# Reading a minibinder's interface with thioredoxin

The target is a thioredoxin from Cyanobacteriota: MVLSVNERTFKQEVLESSTPVLVHFWAPWCGLCRLISPILIRFQAESGQNVKLVSINADESLKLANTYRLTTLPTLILFEHGQVVHRLEGFHGRDDLQKAIKKMMLSTLVTTV

The starting design is a 67-residue minibinder: NEAREVARGAALIFEIYKRQPSEKARRSMRRAIRALRRAIADEEDPELVRSARDLIRRMEDYLEANQ

Co-folded model of the target and the binder:
């Protein structure tokens, strides 16, 4: 289950989290965002809860869209201790996303605890 | 300034919408226009208000041309 976060809860759930947080920026009109949701849920489960997955509806969080300079959807941002450590965007399909997530996790978060 | 952040966010979303048009995106764009209008309702900076109104006009023109 993915936690929904907005501008009111962002500081508490993302910036102040002691667990790394993978933020998924999406919108209801984004078809690719819908297709990747199961992939992100599977990743969270496989991480053994070492990564907190949250979703942010960019249509409803315009200030956050500005803060993180969104140019495409979906956009994934990995936070550690309130700092951006990875940013994945510009996906062309679900296979592209799967490869990007695996590469990110092998290089930094899951394997180097 | 909250109004400035909302206006910049709306502009970014508008650019993304133009690349991914859909019926759901039209409804979301109307919502963004309303949020922008609310954000500038109490704004005293005339340049920010003018810029935001220009953005609203461009968004509305786009929606009308692509209905």

The target site has a helical part, including A58, D59, L62, K63, A65 and N66, and a loop part, including P28, W29 and the stretch from R69 to L73. Target R34 lies nearby. The binder faces this surface with its first two helices, and each round tests one binder mutation on the running best.

All structures and outcomes here come from a computational model, so they are plausible predictions that no experiment has checked.

## 1. I13L

Binder I13, in helix 1, rests against target A58 and A65. Does it matter where a hydrophobic side chain branches?

Result: Computed binding goes up, and I13L joins the running best. Leucine keeps A58 and trades A65 for target L62, while binder Y17 gains a hydrogen bond to target D59. Branching farther from the backbone probably fits this patch better.

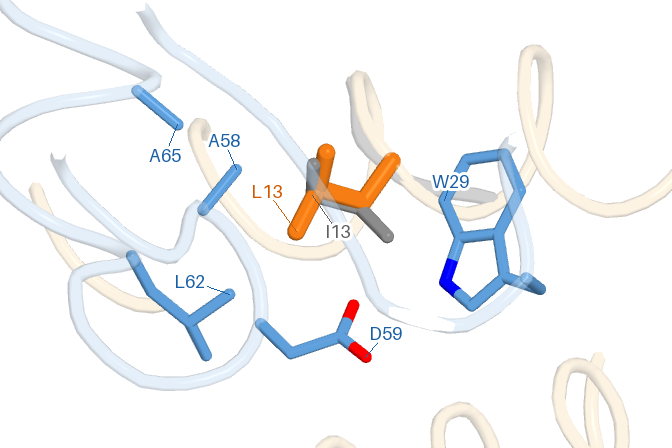
I13L among target W29, A58, D59, L62 and A65, with the old side chain gray, the new one orange and the target's residues blue. Only one of the repeated predictions is pictured each time, with dashes for its possible hydrogen bonds; the text follows the consensus of the predictions, so the two can differ.

## 2. G9D

Binder G9, in helix 1, only grazes target L62, A65 and N66. What happens when it acquires an acidic side chain?

Result: Predicted binding is far weaker, and the model cannot place the binder reliably. There is probably too little room, and too little water, for a carboxylate. Glycine stays.

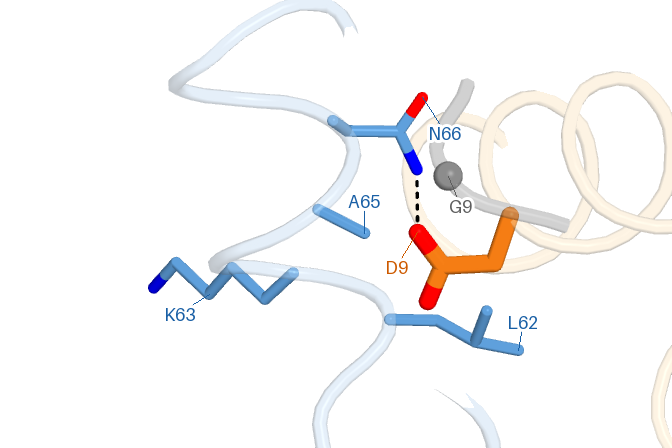
G9D beside target L62, K63, A65 and N66.

## 3. L12V

Binder L12, in helix 1, lies against target R69. How does the shorter valine compare?

Result: It underperforms badly in silico and is dropped. Valine touches target A65 and L70 instead of R69, and binder V6 loses target K63. Leucine's shape may be needed to seat the helix.

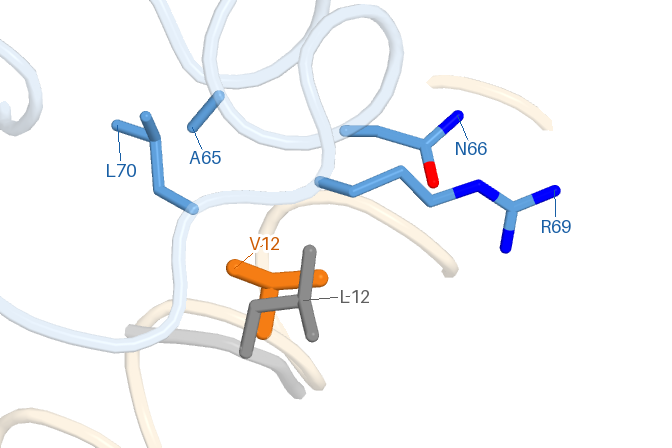
L12V with target A65, N66, R69 and L70.

## 4. K24D

Binder K24, in helix 2, touches target W29 and sits near the like charge of target R34. What does reversing its charge do?

Result: Computed binding goes down, so lysine remains. Aspartate keeps W29 and forms a salt bridge with R34, while binder Y17 loses its hydrogen bond to target D59. An exposed salt bridge may not repay the cost of putting a short acid beside the tryptophan ring.

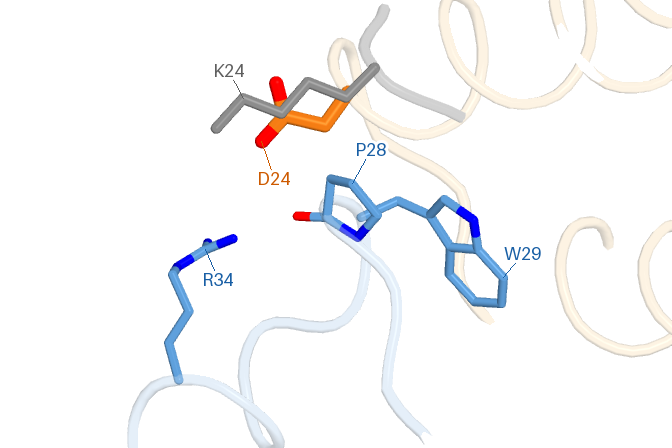
K24D near target P28, W29 and R34.

## 5. Q20H

Binder Q20, in the loop after helix 1, contacts target W29. Will a ring behave differently from an amide?

Result: Histidine outperforms glutamine in silico and is carried forward. Its partner is still W29, so the contacts alone do not explain the gain. A flat, rigid ring may lie better against tryptophan.

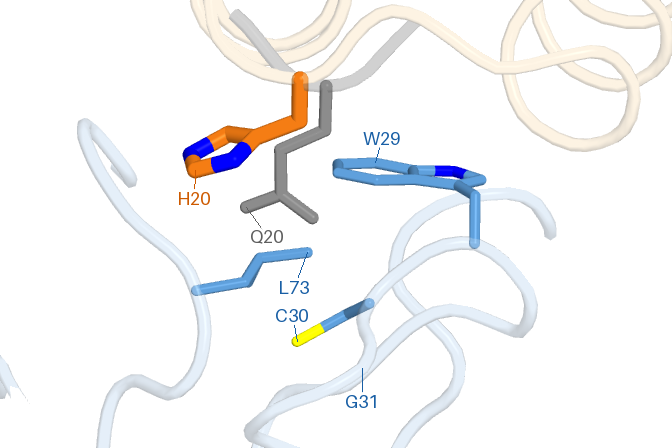
Q20H with target W29, C30, G31 and L73.

## 6. I16G

Binder I16, in helix 1, nestles among target W29, L70, T71 and T72. What follows from removing its side chain?

Result: Predicted binding is essentially unchanged, and the running best keeps isoleucine. Glycine merely brushes W29, while binder K24 picks up target P28. That new contact may compensate, or isoleucine may contribute less than its position suggests.

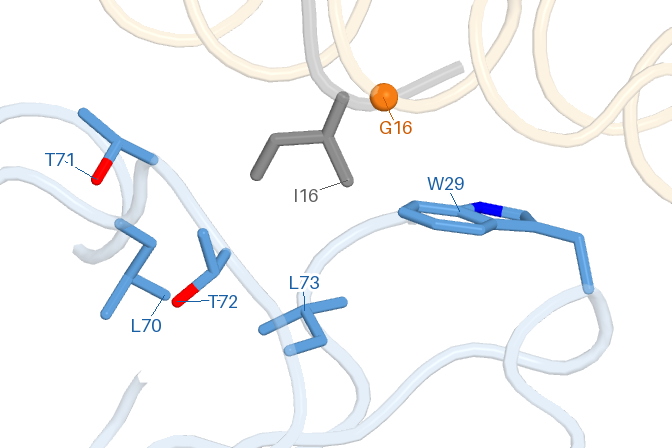
I16G facing target W29 and L70 through L73.

## 7. L12M

Binder L12 still leans on target R69. How does a longer, unbranched methionine fare?

Result: Computed binding drops sharply, and leucine stays. Methionine keeps R69 and adds target N66, so lost contact is not the explanation. With valine also faring poorly, the position seems to need leucine's particular shape.

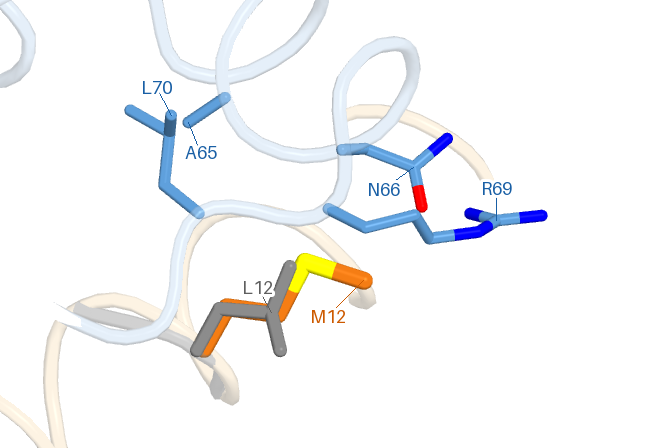
L12M with target A65, N66, R69 and L70.

## 8. L13N

Binder L13 sits against target A58 and L62. Asparagine is similar in outline but polar. Which counts here, outline or chemistry?

Result: The variant underperforms heavily in silico, with no dependable bound arrangement, and is discarded. An amide on this nonpolar patch would likely shed water without finding hydrogen-bond partners.

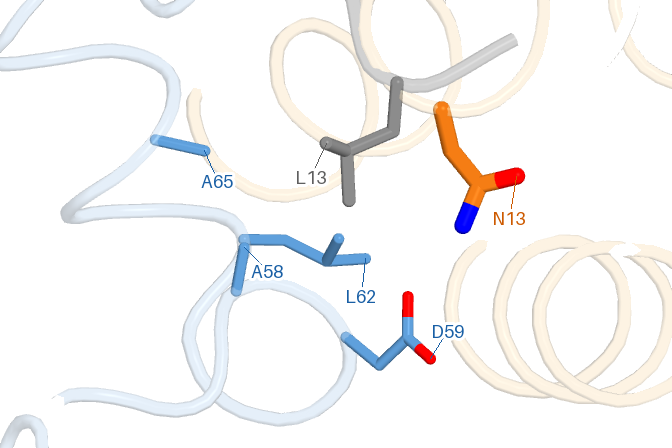
L13N laid onto the earlier design's pose, with target A58, D59, L62 and A65.

## 9. I16H

Binder I16 contacts target W29 and the L70 to T72 stretch. What does a polar ring do in that space?

Result: Predicted binding is much weaker, so isoleucine remains. Histidine hydrogen-bonds to the backbone of target L70, T71 and T72, and binder R31 gains a salt bridge with target D59. However, binder R19 loses its hydrogen bond to the T71 backbone. Since glycine is tolerated, the likely trouble is the intruding ring rather than the missing isoleucine.

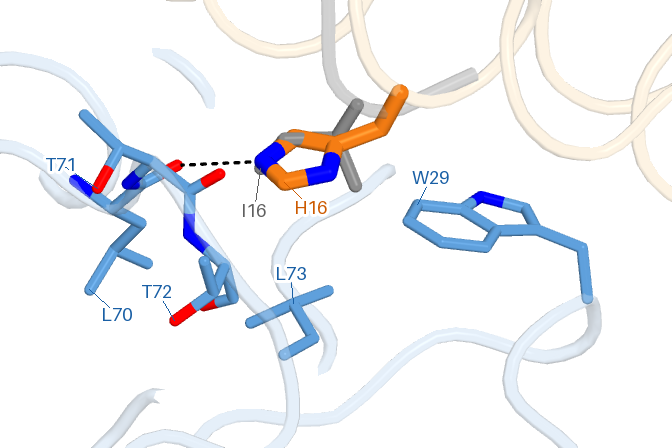
I16H facing target W29 and L70 through L73.

## 10. E2V

Binder E2, at the start of helix 1, lies against target K63 and forms a salt bridge with it. What changes with valine?

Result: Computed binding goes down, and glutamate is retained. Valine hardly reaches K63 and cannot pair with its charge, which probably explains the loss. A salt bridge appears between binder R31 and target D59 but does not make up for it.

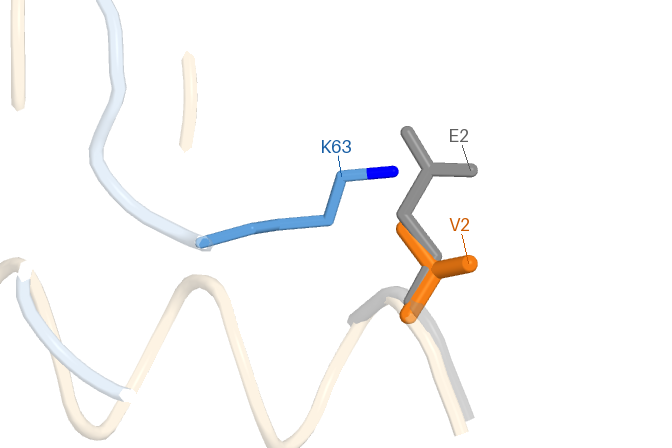
E2V beside target K63.

## 11. A32T

Binder A32, in helix 2, has no consistent contact with the target. Does a somewhat larger side chain make a difference?

Result: Predicted binding is stronger, and A32T enters the running best. Threonine reaches target L62, and binder I16 now also touches target L73. The added bulk plausibly fills a gap beside the leucine at 62.

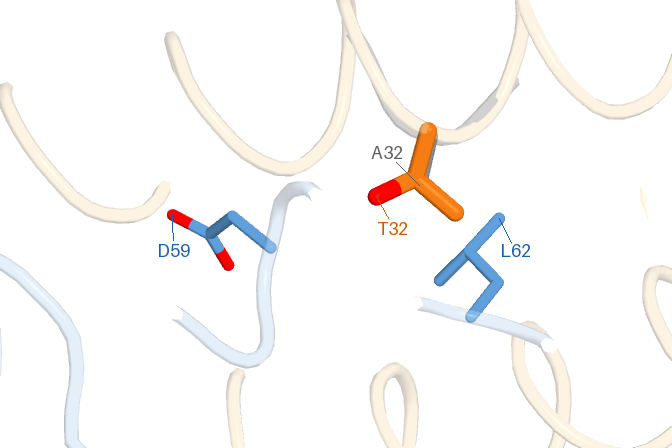
A32T near target D59 and L62.

## 12. K24V

Binder K24 still touches target W29, close to positively charged target R34. What about an uncharged valine?

Result: The two perform about equally in silico, so lysine stays. Valine contacts target P28 as well as W29 and removes the like-charge pairing, suggesting that this repulsion costs little.

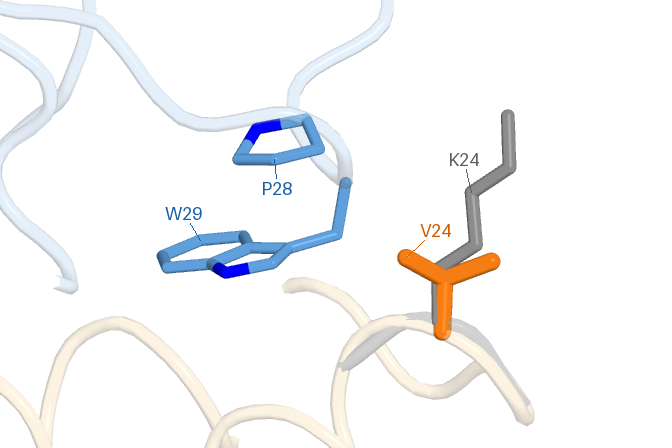
K24V with target P28 and W29.

## 13. E5W

Binder E5, in helix 1, rests on target K63. How does a large aromatic side chain affect this end of the interface?

Result: Computed binding falls steeply, and the mutation is left behind. Tryptophan spreads over target K63, N66 and T67, yet these polar residues may make a poor bed for it. Losing a negative charge near K63 could also hurt.

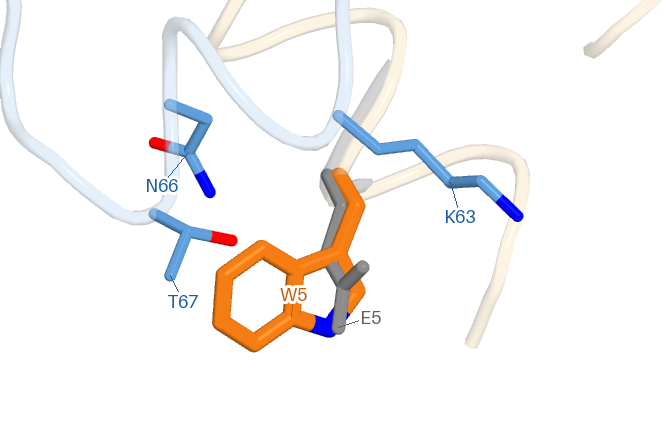
E5W with target K63, N66 and T67.

## 14. A25K

Binder A25, in helix 2, sits against target W29. What happens with a long, positively charged side chain?

Result: Lysine underperforms alanine by a wide margin in silico and is not kept. It still touches W29, but binder I16 loses target L73. Crowding probably shifts the binder against the target's loops.

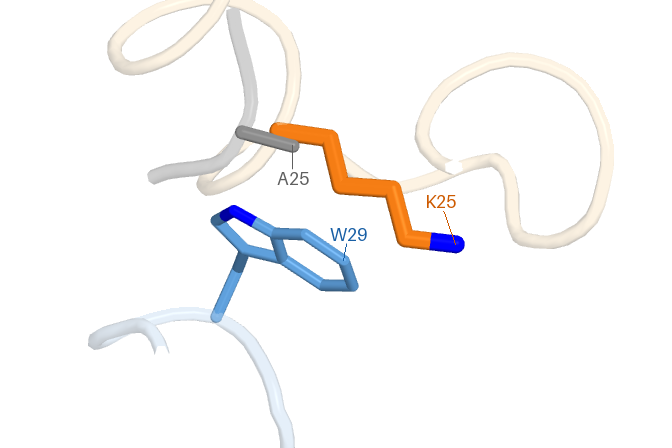
A25K beside target W29.

## 15. Y17N

Binder Y17, in helix 1, contacts target W29 and hydrogen-bonds to target D59. How does the smaller asparagine compare?

Result: Computed binding goes up, and Y17N is carried forward. Asparagine keeps W29 but gives up D59. Meanwhile binder L13 reaches W29, binder S28 hydrogen-bonds to it, and binder K24 touches target P28. Removing the bulky ring seems to let its neighbours close around the tryptophan.

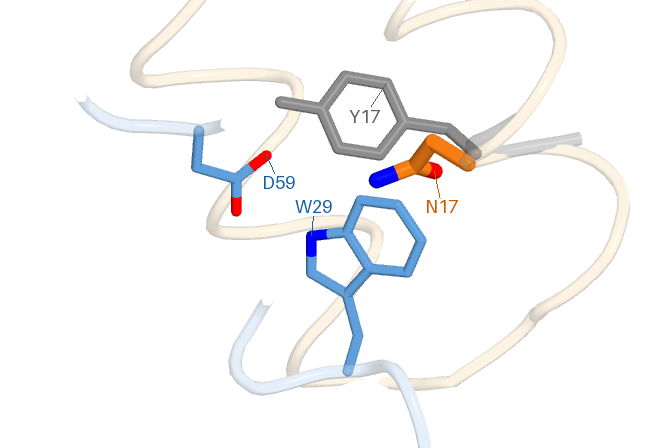
Y17N with target W29 and D59.

## 16. K24H

Binder K24 now touches target P28 and W29, still near target R34. What does histidine do here?

Result: Predicted binding holds about level, and lysine stays. Histidine keeps P28 but loses W29 and the like-charge pairing. The position appears tolerant, with only aspartate faring worse among the replacements tried.

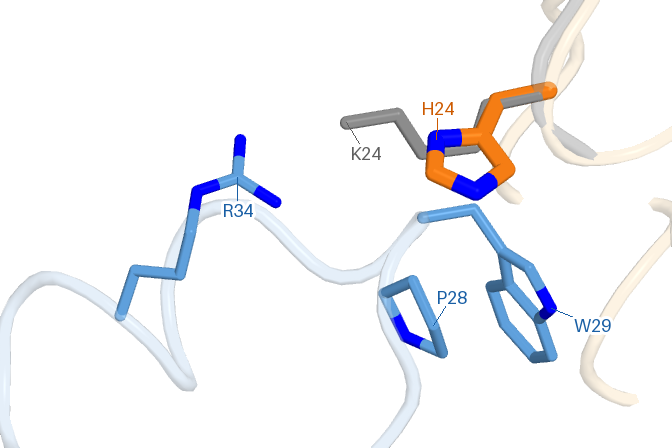
K24H near target P28, W29 and R34.

## The final design and what the target wants

The best design overall combines I13L, Y17N, Q20H and A32T: NEAREVARGAALLFEINKRHPSEKARRSMRRTIRALRRAIADEEDPELVRSARDLIRRMEDYLEANQ

Its predicted binding is far stronger than the starting design's, and the model is confident in its interface.

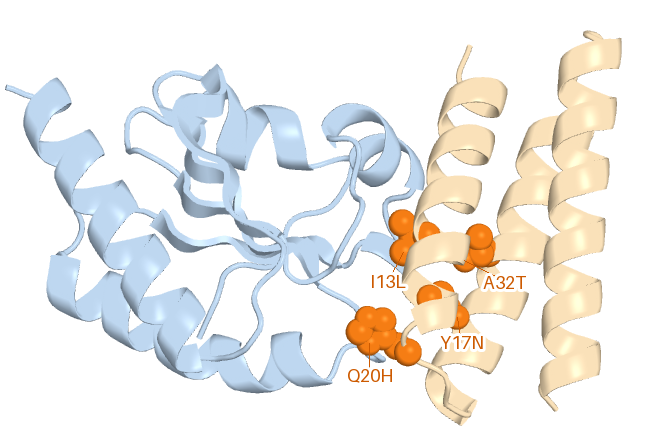
The whole final complex, with the target pale blue, the binder pale orange and the side chains that differ from the start as orange spheres.

The predictions favor a close fit around target W29, which is surrounded by binder L13, I16, N17, H20, K24, A25 and S28. They prefer histidine at binder position 20 and compact residues at 17 and 25. Position 16 tolerates isoleucine or glycine but not histidine, and 24 accepts lysine, valine or histidine better than aspartate.

Along the target's helical part, the predictions favor leucine at binder position 13 for target A58 and L62, threonine at 32 for L62, and glycine over aspartate at 9. Binder positions 2 and 5 do best with glutamate facing target K63, and 12 with leucine against target R69. The hydrogen bonds from binder R19 to the target T71 backbone and from binder S28 to target D59 are present at both start and finish, though neither residue is tested directly.

The predictions argue against polar groups on the nonpolar patch, extra bulk in tight spaces and large aromatics over the polar edge. A new salt bridge or hydrogen bond is no guarantee of stronger computed binding, so judge each one together with what its neighbours gain or lose.